# Designing an antibody against ribosome hibernation promoting factor

How does an antibody grip a surface where charged and greasy groups lie side by side? This site on ribosome hibernation promoting factor from Planctomycetota combines a glutamate-rich helix with strands of mixed polar and hydrophobic residues. A binder has to cover the nonpolar patches while offering partners to the polar groups it takes out of water.

Target sequence: MQVIVSARHGQLSAATQERVTEKVEKLRRFFDRITRIEVTVNLENREAPNVEVCVSAEHTSDFVASDTGELSAALDSVIHKLEQQLRKHKEKIQDGHRKPGRKQLEPPSVGDTGDDGEAEQ

Starting antibody Fv: VH: QVQLVQSGAEVKKPGASVKVSCKASGYTFTRYYMNWMRQAPGQGLEWMGWINPKSGDTTYADKFQGRVTFTLDTSISTAYMELSRLRSDDTAVYYCARTGTISITNVMDYWGQGTLVTVSS VL: DVVMTQSPLSLPVTLGQPASISCRSSQSLVTRFGYRLLHWYLQKPGQSPQLLIYLASERYSGVPDRFSGSGSGTDFTLKISRVEAEDVGVYYCMQNMQLPYTFGQGTKLEIK

This is the structural model for those sequences.
Amino acid sequence: MQVIVSARHGQLSAATQERVTEKVEKLRRFFDRITRIEVTVNLENREAPNVEVCVSAEHTSDFVASDTGELSAALDSVIHKLEQQLRKHKEKIQDGHRKPGRKQLEPPSVGDTGDDGEAEQ
Amino acid sequence: QVQLVQSGAEVKKPGASVKVSCKASGYTFTRYYMNWMRQAPGQGLEWMGWINPKSGDTTYADKFQGRVTFTLDTSISTAYMELSRLRSDDTAVYYCARTGTISITNVMDYWGQGTLVTVSS
Amino acid sequence: DVVMTQSPLSLPVTLGQPASISCRSSQSLVTRFGYRLLHWYLQKPGQSPQLLIYLASERYSGVPDRFSGSGSGTDFTLKISRVEAEDVGVYYCMQNMQLPYTFGQGTKLEIK
Repeated sequence: MQVIVSARHGQLSAATQERVTEKVEKLRRFFDRITRIEVTVNLENREAPNVEVCVSAEHTSDFVASDTGELSAALDSVIHKLEQQLRKHKEKIQDGHRKPGRKQLEPPSVGDTGDDGEAEQ
Repeated sequence: QVQLVQSGAEVKKPGASVKVSCKASGYTFTRYYMNWMRQAPGQGLEWMGWINPKSGDTTYADKFQGRVTFTLDTSISTAYMELSRLRSDDTAVYYCARTGTISITNVMDYWGQGTLVTVSS
Repeated sequence: DVVMTQSPLSLPVTLGQPASISCRSSQSLVTRFGYRLLHWYLQKPGQSPQLLIYLASERYSGVPDRFSGSGSGTDFTLKISRVEAEDVGVYYCMQNMQLPYTFGQGTKLEIK
């Protein structure tokens, strides 16, 4: 899995790039077909940078999320949004294997994010 | 300062296996992916795959899937590449090279000296 | 797999003259955020490959400024403004946009 961390209108320290990389690499726990994670941090407003993350995976369109705020908190928010997108995509693949005619039962898509991630450790 | 030192040249018969070592020094071994490449005599470079030394996760190029295995001994900062069921067209110089998060692209920046493997009947 | 095609494969050059090497890819090497995942390596005689240019145009540490890279999409160029004797070797373009990572066939630069 390739990780690219970059900044616009400024620079990130090597330590910050490493921390960002470690955080986004955890997204692999939610979908093992990820091939690249690309992070850009726009430092035009240094007090509230914009963080955008693009996740590329095999045989699927990219997953993208962004947020603005303090770097660590914005990154955590973006990761959470991507976890939700990846979980929903994984459910789609599993439902596709169950054959046509499925009832669209009410999948609760809100509020239960931690338990699924913990099982993969 | 960063150095990758590979094991010495080997001569093998068709059907045998070879295991090449790559000892790293001058950096934190677990922070950088280790790549393996080969180069047949008078020919170009071919990427064989990589291993993440932190997790042990591997990716193999499809051409080598099922014949190549990457392993580690993190206690001595050493990576290994084993290629089985050797054929005469596996005669090549084999290289290790690290990639990681020290640049925005994870390019291969430091290479081992190469290990000649000759497969002859 | 992404096919990387270099031209020329053999490049005899007079000392002090410019040299130019083309690399074409079968697919775009530009990421969503605009990074060009095309890199150049030099393999001097009897040596391991060494990183020369990364991200299409960025010189690696210690690389002389007579080396420059350009291009985007599928077409990339390496230029040497004035060839020196130490520039002899085989030049490879490499992509890390898609697995498996792939190299061009190599361009052998020789002094006439």

All structures here are computed rather than measured, as is every verdict on whether a mutation helps, harms or preserves binding. The prefixes H: and L: mark the antibody's heavy and light chains, and residues without a prefix belong to the target. Numbering runs sequentially along each chain and follows no antibody scheme. Each mutant is made from the current lead, initially the starting design, and compared with it.

## The target's first strand and its surroundings

Should H:I104G + L:Y35K bind the target worse than the starting design? No, it is predicted to bind better, and it becomes the current lead.

H:Ile104, in the third heavy-chain loop, rests against target Ile4 and Ser6. Glycine instead uses its backbone to hydrogen-bond with Gln17 and the backbone of Val5, perhaps because losing the side chain lets the loop come closer. In the first light-chain loop, L:Tyr35 gives up its packing and hydrogen bond with Ser6, and lysine only grazes the target. The new backbone bonds offer a plausible explanation, but neither mutation is tested alone.

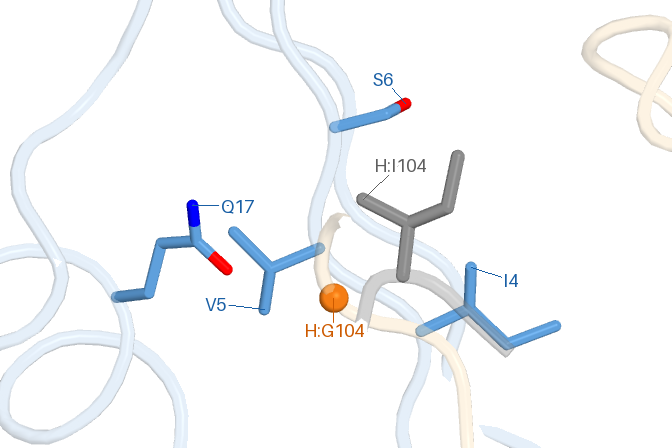
H:I104G near target Ile4, Val5, Ser6 and Gln17, with the old side chain gray, the new residue orange and the target's residues blue. Throughout, dashed lines are the polar contacts of just the one model drawn; the description keeps to bonds found in a majority of the models.

Does H:D57P + H:G104N + L:T31A outperform the current lead? No, its computed binding is far worse.

The mutant has no reliable pose, so only the old contacts can guide us. Proline cannot keep the salt bridge from H:Asp57, in the second heavy-chain loop, to target Arg28. Alanine lacks the hydroxyl of L:Thr31, which hydrogen-bonds to Glu38, and asparagine adds bulk where H:Gly104 meets the strand. Any of these could contribute.

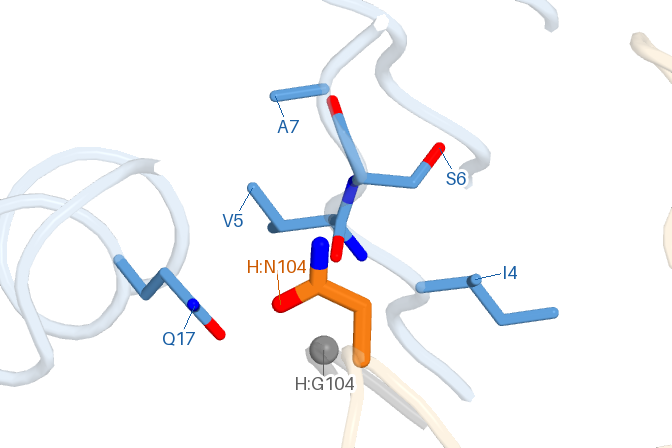
H:G104N laid onto the earlier design's pose, beside target Ile4, Val5, Ser6, Ala7 and Gln17.

## The first light-chain loop and the sheet face

Would you expect L:R32I + L:L37D to loosen the antibody's hold? Yes, the modelled hold is much looser.

In the current lead, L:Arg32 lies against target Cys54 and Val64, and L:Leu37 against Ile4. The mutant sits in a different pose, where neither replacement keeps a steady contact. Charged aspartate is probably a poor neighbor for Ile4, and branched isoleucine may lack arginine's reach.

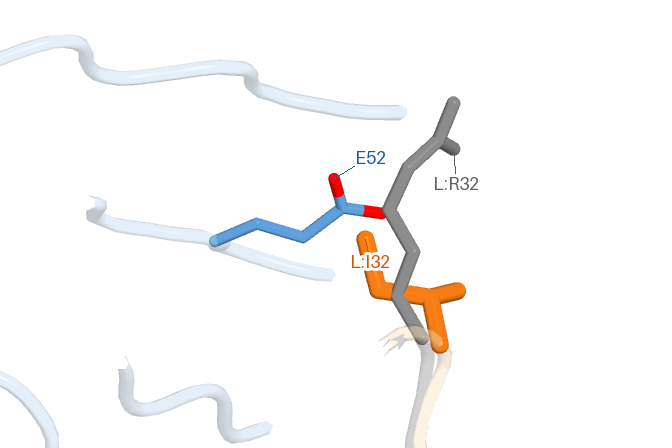
L:R32I near target Glu52, with the old binder laid onto the new pose.

Does H:R31K + L:F33L strengthen or weaken the complex? It is predicted to weaken it greatly.

L:Phe33 spreads across target Glu38, Val39, Thr40, Glu52, Val53 and Cys54. Leucine keeps the backbone hydrogen bond to Glu38 and adds one to Arg8, but no longer covers Val39, Thr40 or Val53. In the first heavy-chain loop, the salt bridge from H:Arg31 to Glu18 disappears, with lysine merely brushing Glu18 and Glu22. Even conservative substitutions can change reach and shape enough to matter.

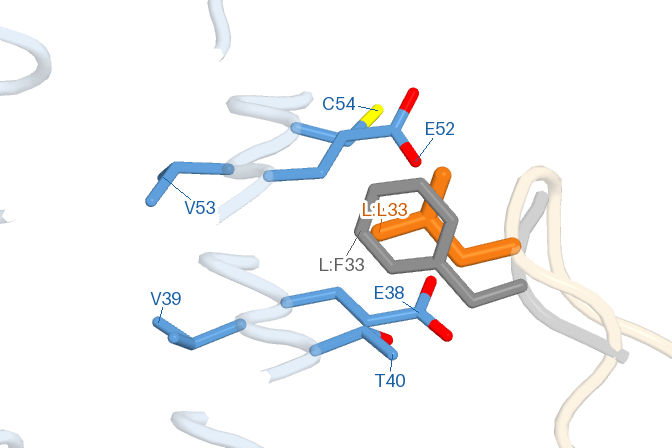
L:F33L among target Glu38, Val39, Thr40, Glu52, Val53 and Cys54.

Is H:D57Q + L:F33N beneficial, detrimental or neutral? It is strongly detrimental to predicted binding.

No dependable pose emerges, so the new contacts are unknown. Glutamine removes the charge that H:Asp57 pairs with target Arg28, while asparagine puts a small polar amide in place of the broad ring of L:Phe33. The antibody may thus lose its footing on helix and sheet together.

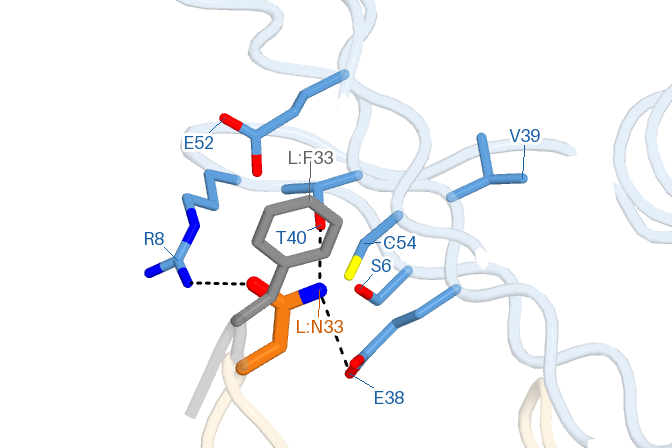
L:F33N with target Ser6, Arg8, Glu38, Val39, Thr40, Glu52 and Cys54.

Should H:S103F + L:F33Y bind worse than the current lead? Yes, it is expected to bind worse.

Tyrosine gains a hydrogen bond to target Glu52, but loses the backbone bond to Glu38 and the packing against Val39, Thr40 and Val53. Accommodating the hydroxyl may shift the ring. H:Ser103 only skims Val5 and Gln17, and the larger phenylalanine there finds no lasting partner.

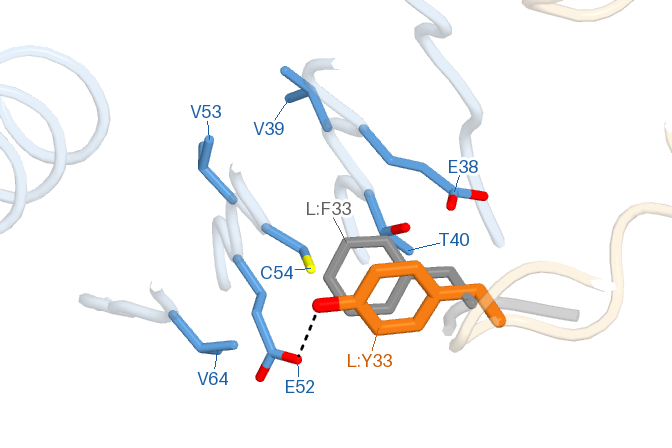
L:F33Y beside target Glu38, Val39, Thr40, Glu52, Val53, Cys54 and Val64.

## The heavy-chain loops along the helix

Does H:P53A + H:T99S + H:I102V outperform the current lead? Yes, its computed binding is better, and all three mutations are carried forward.

H:Ile102 has no steady contact, whereas the shorter valine settles against target Glu18 on the helix. Positions H:53 and H:99 have no stable contact before or after. Meanwhile, H:Gly104 loses its backbone bond to Val5, and H:Asn106 its bond to the Val3 backbone. The contacts alone do not explain the gain, which might reflect a change in loop shape.

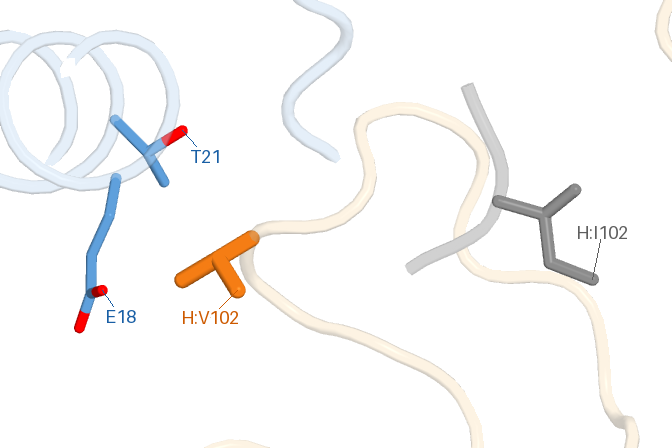
H:I102V near target Glu18 and Thr21, with the old binder laid onto the new pose.

Would you expect H:D57G + H:G104I + L:Y101P to loosen the hold? Yes, it is predicted to loosen sharply.

The salt bridge from H:Asp57 to target Arg28 is gone, as are the faint contacts of H:Gly104 with the first strand and L:Tyr101 with Gln2. None of the replacements engages the target steadily, so restoring isoleucine does not restore its original packing. Flexible glycine and rigid proline may also reshape their loops.

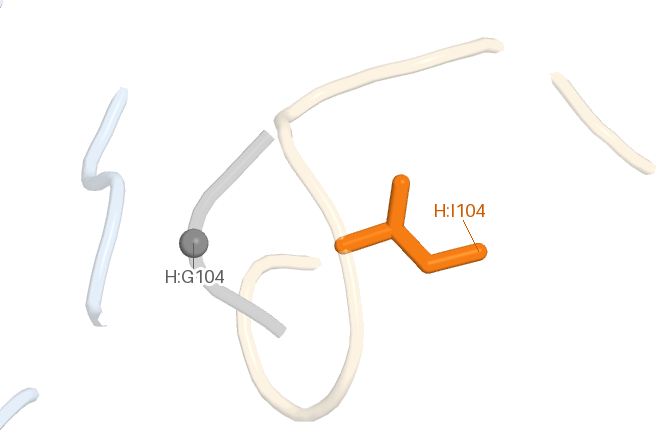
H:G104I with the old binder laid onto the new pose and no target residue close enough to draw.

## The target's N-terminus and the neighboring helix

Does L:L99F + L:Y101F strengthen or weaken the complex? It strengthens the modelled complex, and this mutant becomes the current lead.

In the third light-chain loop, L:Leu99 touches target Thr35, while phenylalanine lies against Met1, whose flexible, sulfur-containing side chain suits an aromatic ring. Position L:101 only brushes Gln2 with either residue. Elsewhere, H:Asn52 gains a hydrogen bond to Glu25, H:Asn106 one to Gln2, and H:Lys54 a salt bridge to Glu18. H:Tyr33 and H:Trp50 release Met1, and L:Thr31 leaves Arg36. The benefit may come from this wider resettling.

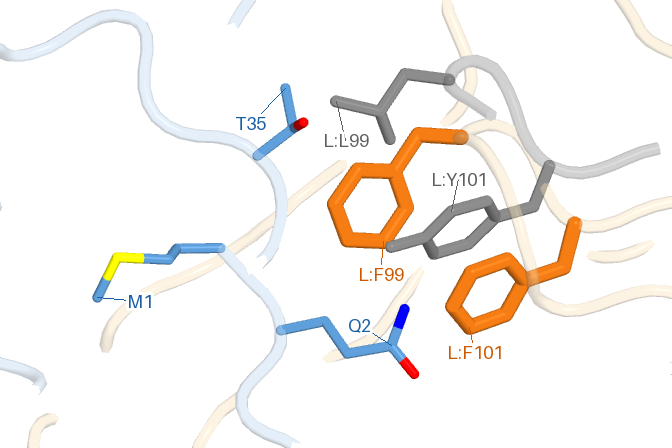
L:L99F + L:Y101F beside target Met1, Gln2 and Thr35.

Is H:R31S + H:D57E beneficial, detrimental or neutral? It is about neutral for predicted binding, so the current lead stays.

Glutamate preserves the salt bridge to target Arg28, suggesting that either acid can serve at H:57. Serine gives up the bridge from H:Arg31 to Glu18, and the links from H:Asn52 to Glu25 and H:Lys54 to Glu18 also go. In possible compensation, H:Tyr33 bonds to the Met1 backbone and L:Phe99 reaches Thr35.

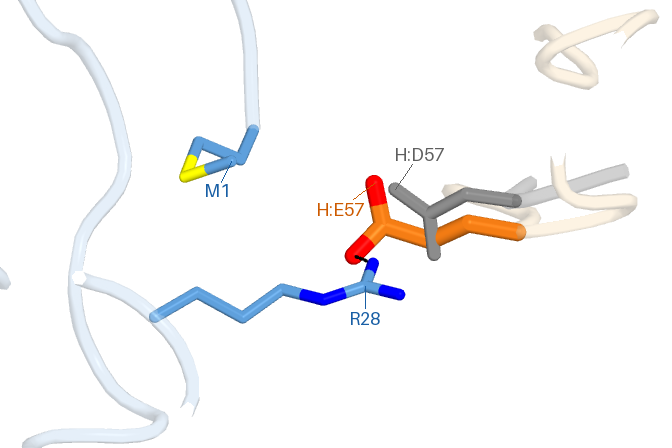
H:D57E with target Met1 and Arg28.

Should H:R31K + H:Y33W + H:T101V bind worse than the current lead? Yes, its predicted binding is worse.

This time lysine keeps the salt bridge to target Glu18. Tryptophan trades the hydrogen bond between H:Tyr33 and the Val3 backbone for packing against Met1. H:Thr101 lightly touches both strand and helix, while valine skims only Thr21. L:Phe99 gains Thr35, but H:Asn52 loses Glu25 and H:Lys54 loses Glu18. The added packing may not repay the lost polar bonds.

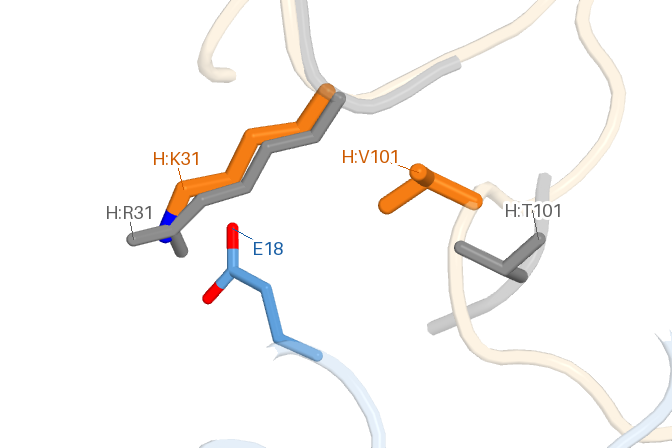
H:T101V + H:R31K near target Glu18, with the old binder laid onto the new pose.

## Where both chains meet the strands

Does H:W50V + L:F33M outperform the current lead? No, its computed binding falls far short.

H:Trp50 rests against target Gln2, whereas the much smaller valine makes no steady contact. Methionine covers the same sheet residues as L:Phe33 but loses the backbone bond to Glu38. New packing of L:Phe99 against Thr35 and L:Phe101 against Gln2 does not rescue the mutant. The loss of either aromatic side chain, or both, could be responsible.

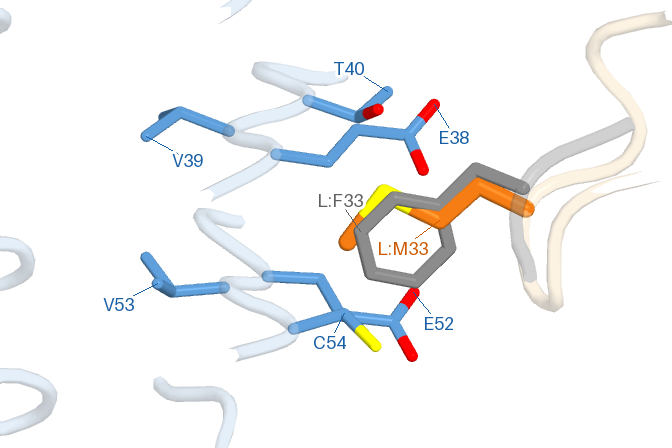
L:F33M among target Glu38, Val39, Thr40, Glu52, Val53 and Cys54.

Would you expect H:G104F + H:N106F to loosen the hold? Yes, the predicted hold is looser.

H:Gly104 only grazes target Ile4 and Val5, and its replacement leans on Gln17. Phenylalanine at H:106 still meets Gln2 and Val3, but cannot make asparagine's hydrogen bonds to them. H:Tyr33, L:Arg32 and L:Phe33 gain contacts, while H:Asn52 loses Glu25, H:Lys54 loses Glu18 and L:Phe99 loses Met1. Covering polar groups without bonding to them is one likely cost.

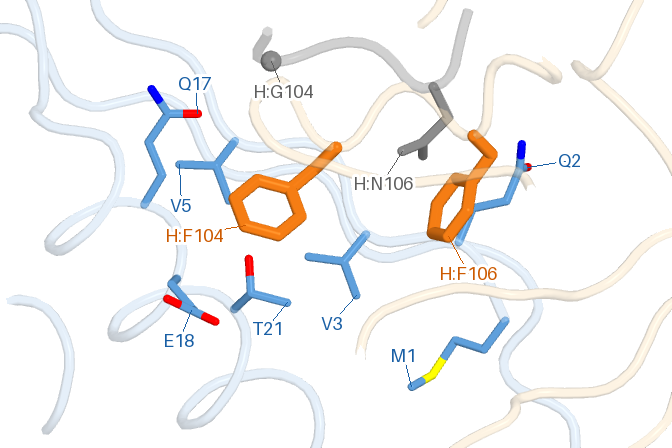
H:N106F + H:G104F with target Met1, Gln2, Val3, Val5, Gln17, Glu18 and Thr21.

Does L:T31N + L:F99Y strengthen or weaken the complex? It is predicted to weaken it severely.

The mutant cannot be placed with confidence, so any explanation is tentative. L:Thr31 both packs against target Glu38 and hydrogen-bonds to it, a fit that asparagine may not reproduce. Tyrosine adds a hydroxyl to the ring that meets nonpolar Met1.

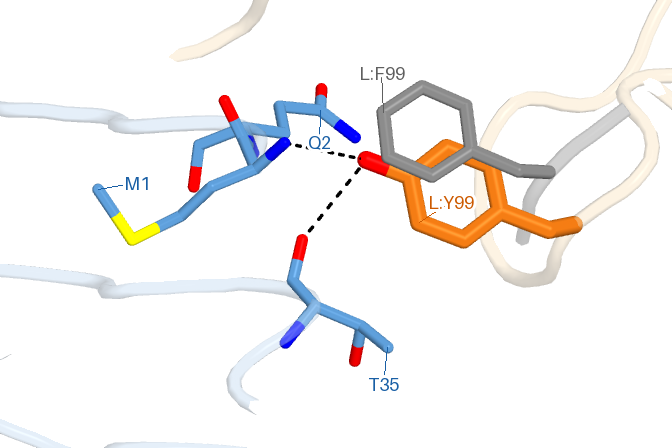
L:F99Y beside target Met1, Gln2 and Thr35.

## The whole interface

The best design overall carries H:P53A + H:T99S + H:I102V + H:I104G + L:Y35K + L:L99F + L:Y101F. It is predicted to bind far better than the starting antibody, and its interface is modelled with confidence.

Final sequence: VH: QVQLVQSGAEVKKPGASVKVSCKASGYTFTRYYMNWMRQAPGQGLEWMGWINAKSGDTTYADKFQGRVTFTLDTSISTAYMELSRLRSDDTAVYYCARSGTVSGTNVMDYWGQGTLVTVSS VL: DVVMTQSPLSLPVTLGQPASISCRSSQSLVTRFGKRLLHWYLQKPGQSPQLLIYLASERYSGVPDRFSGSGSGTDFTLKISRVEAEDVGVYYCMQNMQFPFTFGQGTKLEIK

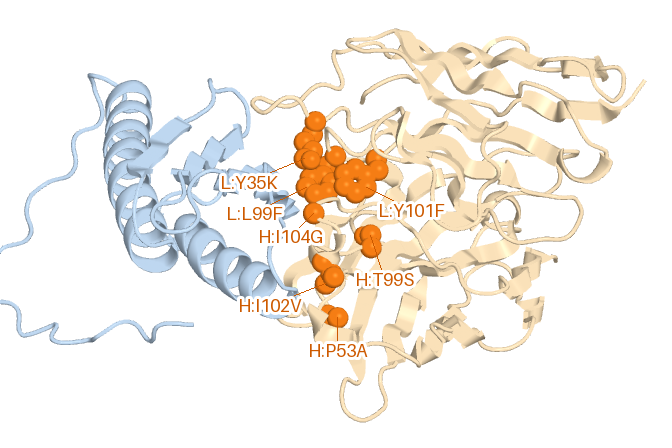
The final complex, with the target pale blue, the binder pale orange and side chains that differ from the start as orange spheres.

What does this target want from a binder? Every mutant combines mutations, so preferences at single positions remain inferences.

On the sheet, the predictions favor phenylalanine at L:33 for broad packing and threonine at L:31 to bond with target Glu38. Beside them, the long L:Arg32 covers Cys54 and Val64, and hydrophobic L:Leu37 covers Ile4. At the target's N-terminus, they favor aromatic packing from L:Phe99 and H:Trp50, with hydrogen bonds from H:Tyr33 and H:Asn106.

Along the helix, they favor an acid at H:57 opposite target Arg28. H:Arg31 and H:Lys54 supply positive charge to the glutamates, although the arginine can be lost at no clear cost in one combination. In the third heavy-chain loop, the favored designs carry small residues, valine at H:102 and glycine at H:104.

The predictions argue against combinations that replace L:Phe33 or L:Thr31, remove the charge at H:57, put an acid beside target Ile4, enlarge H:Gly104, or trade hydrogen bonds to the first strand for bulk.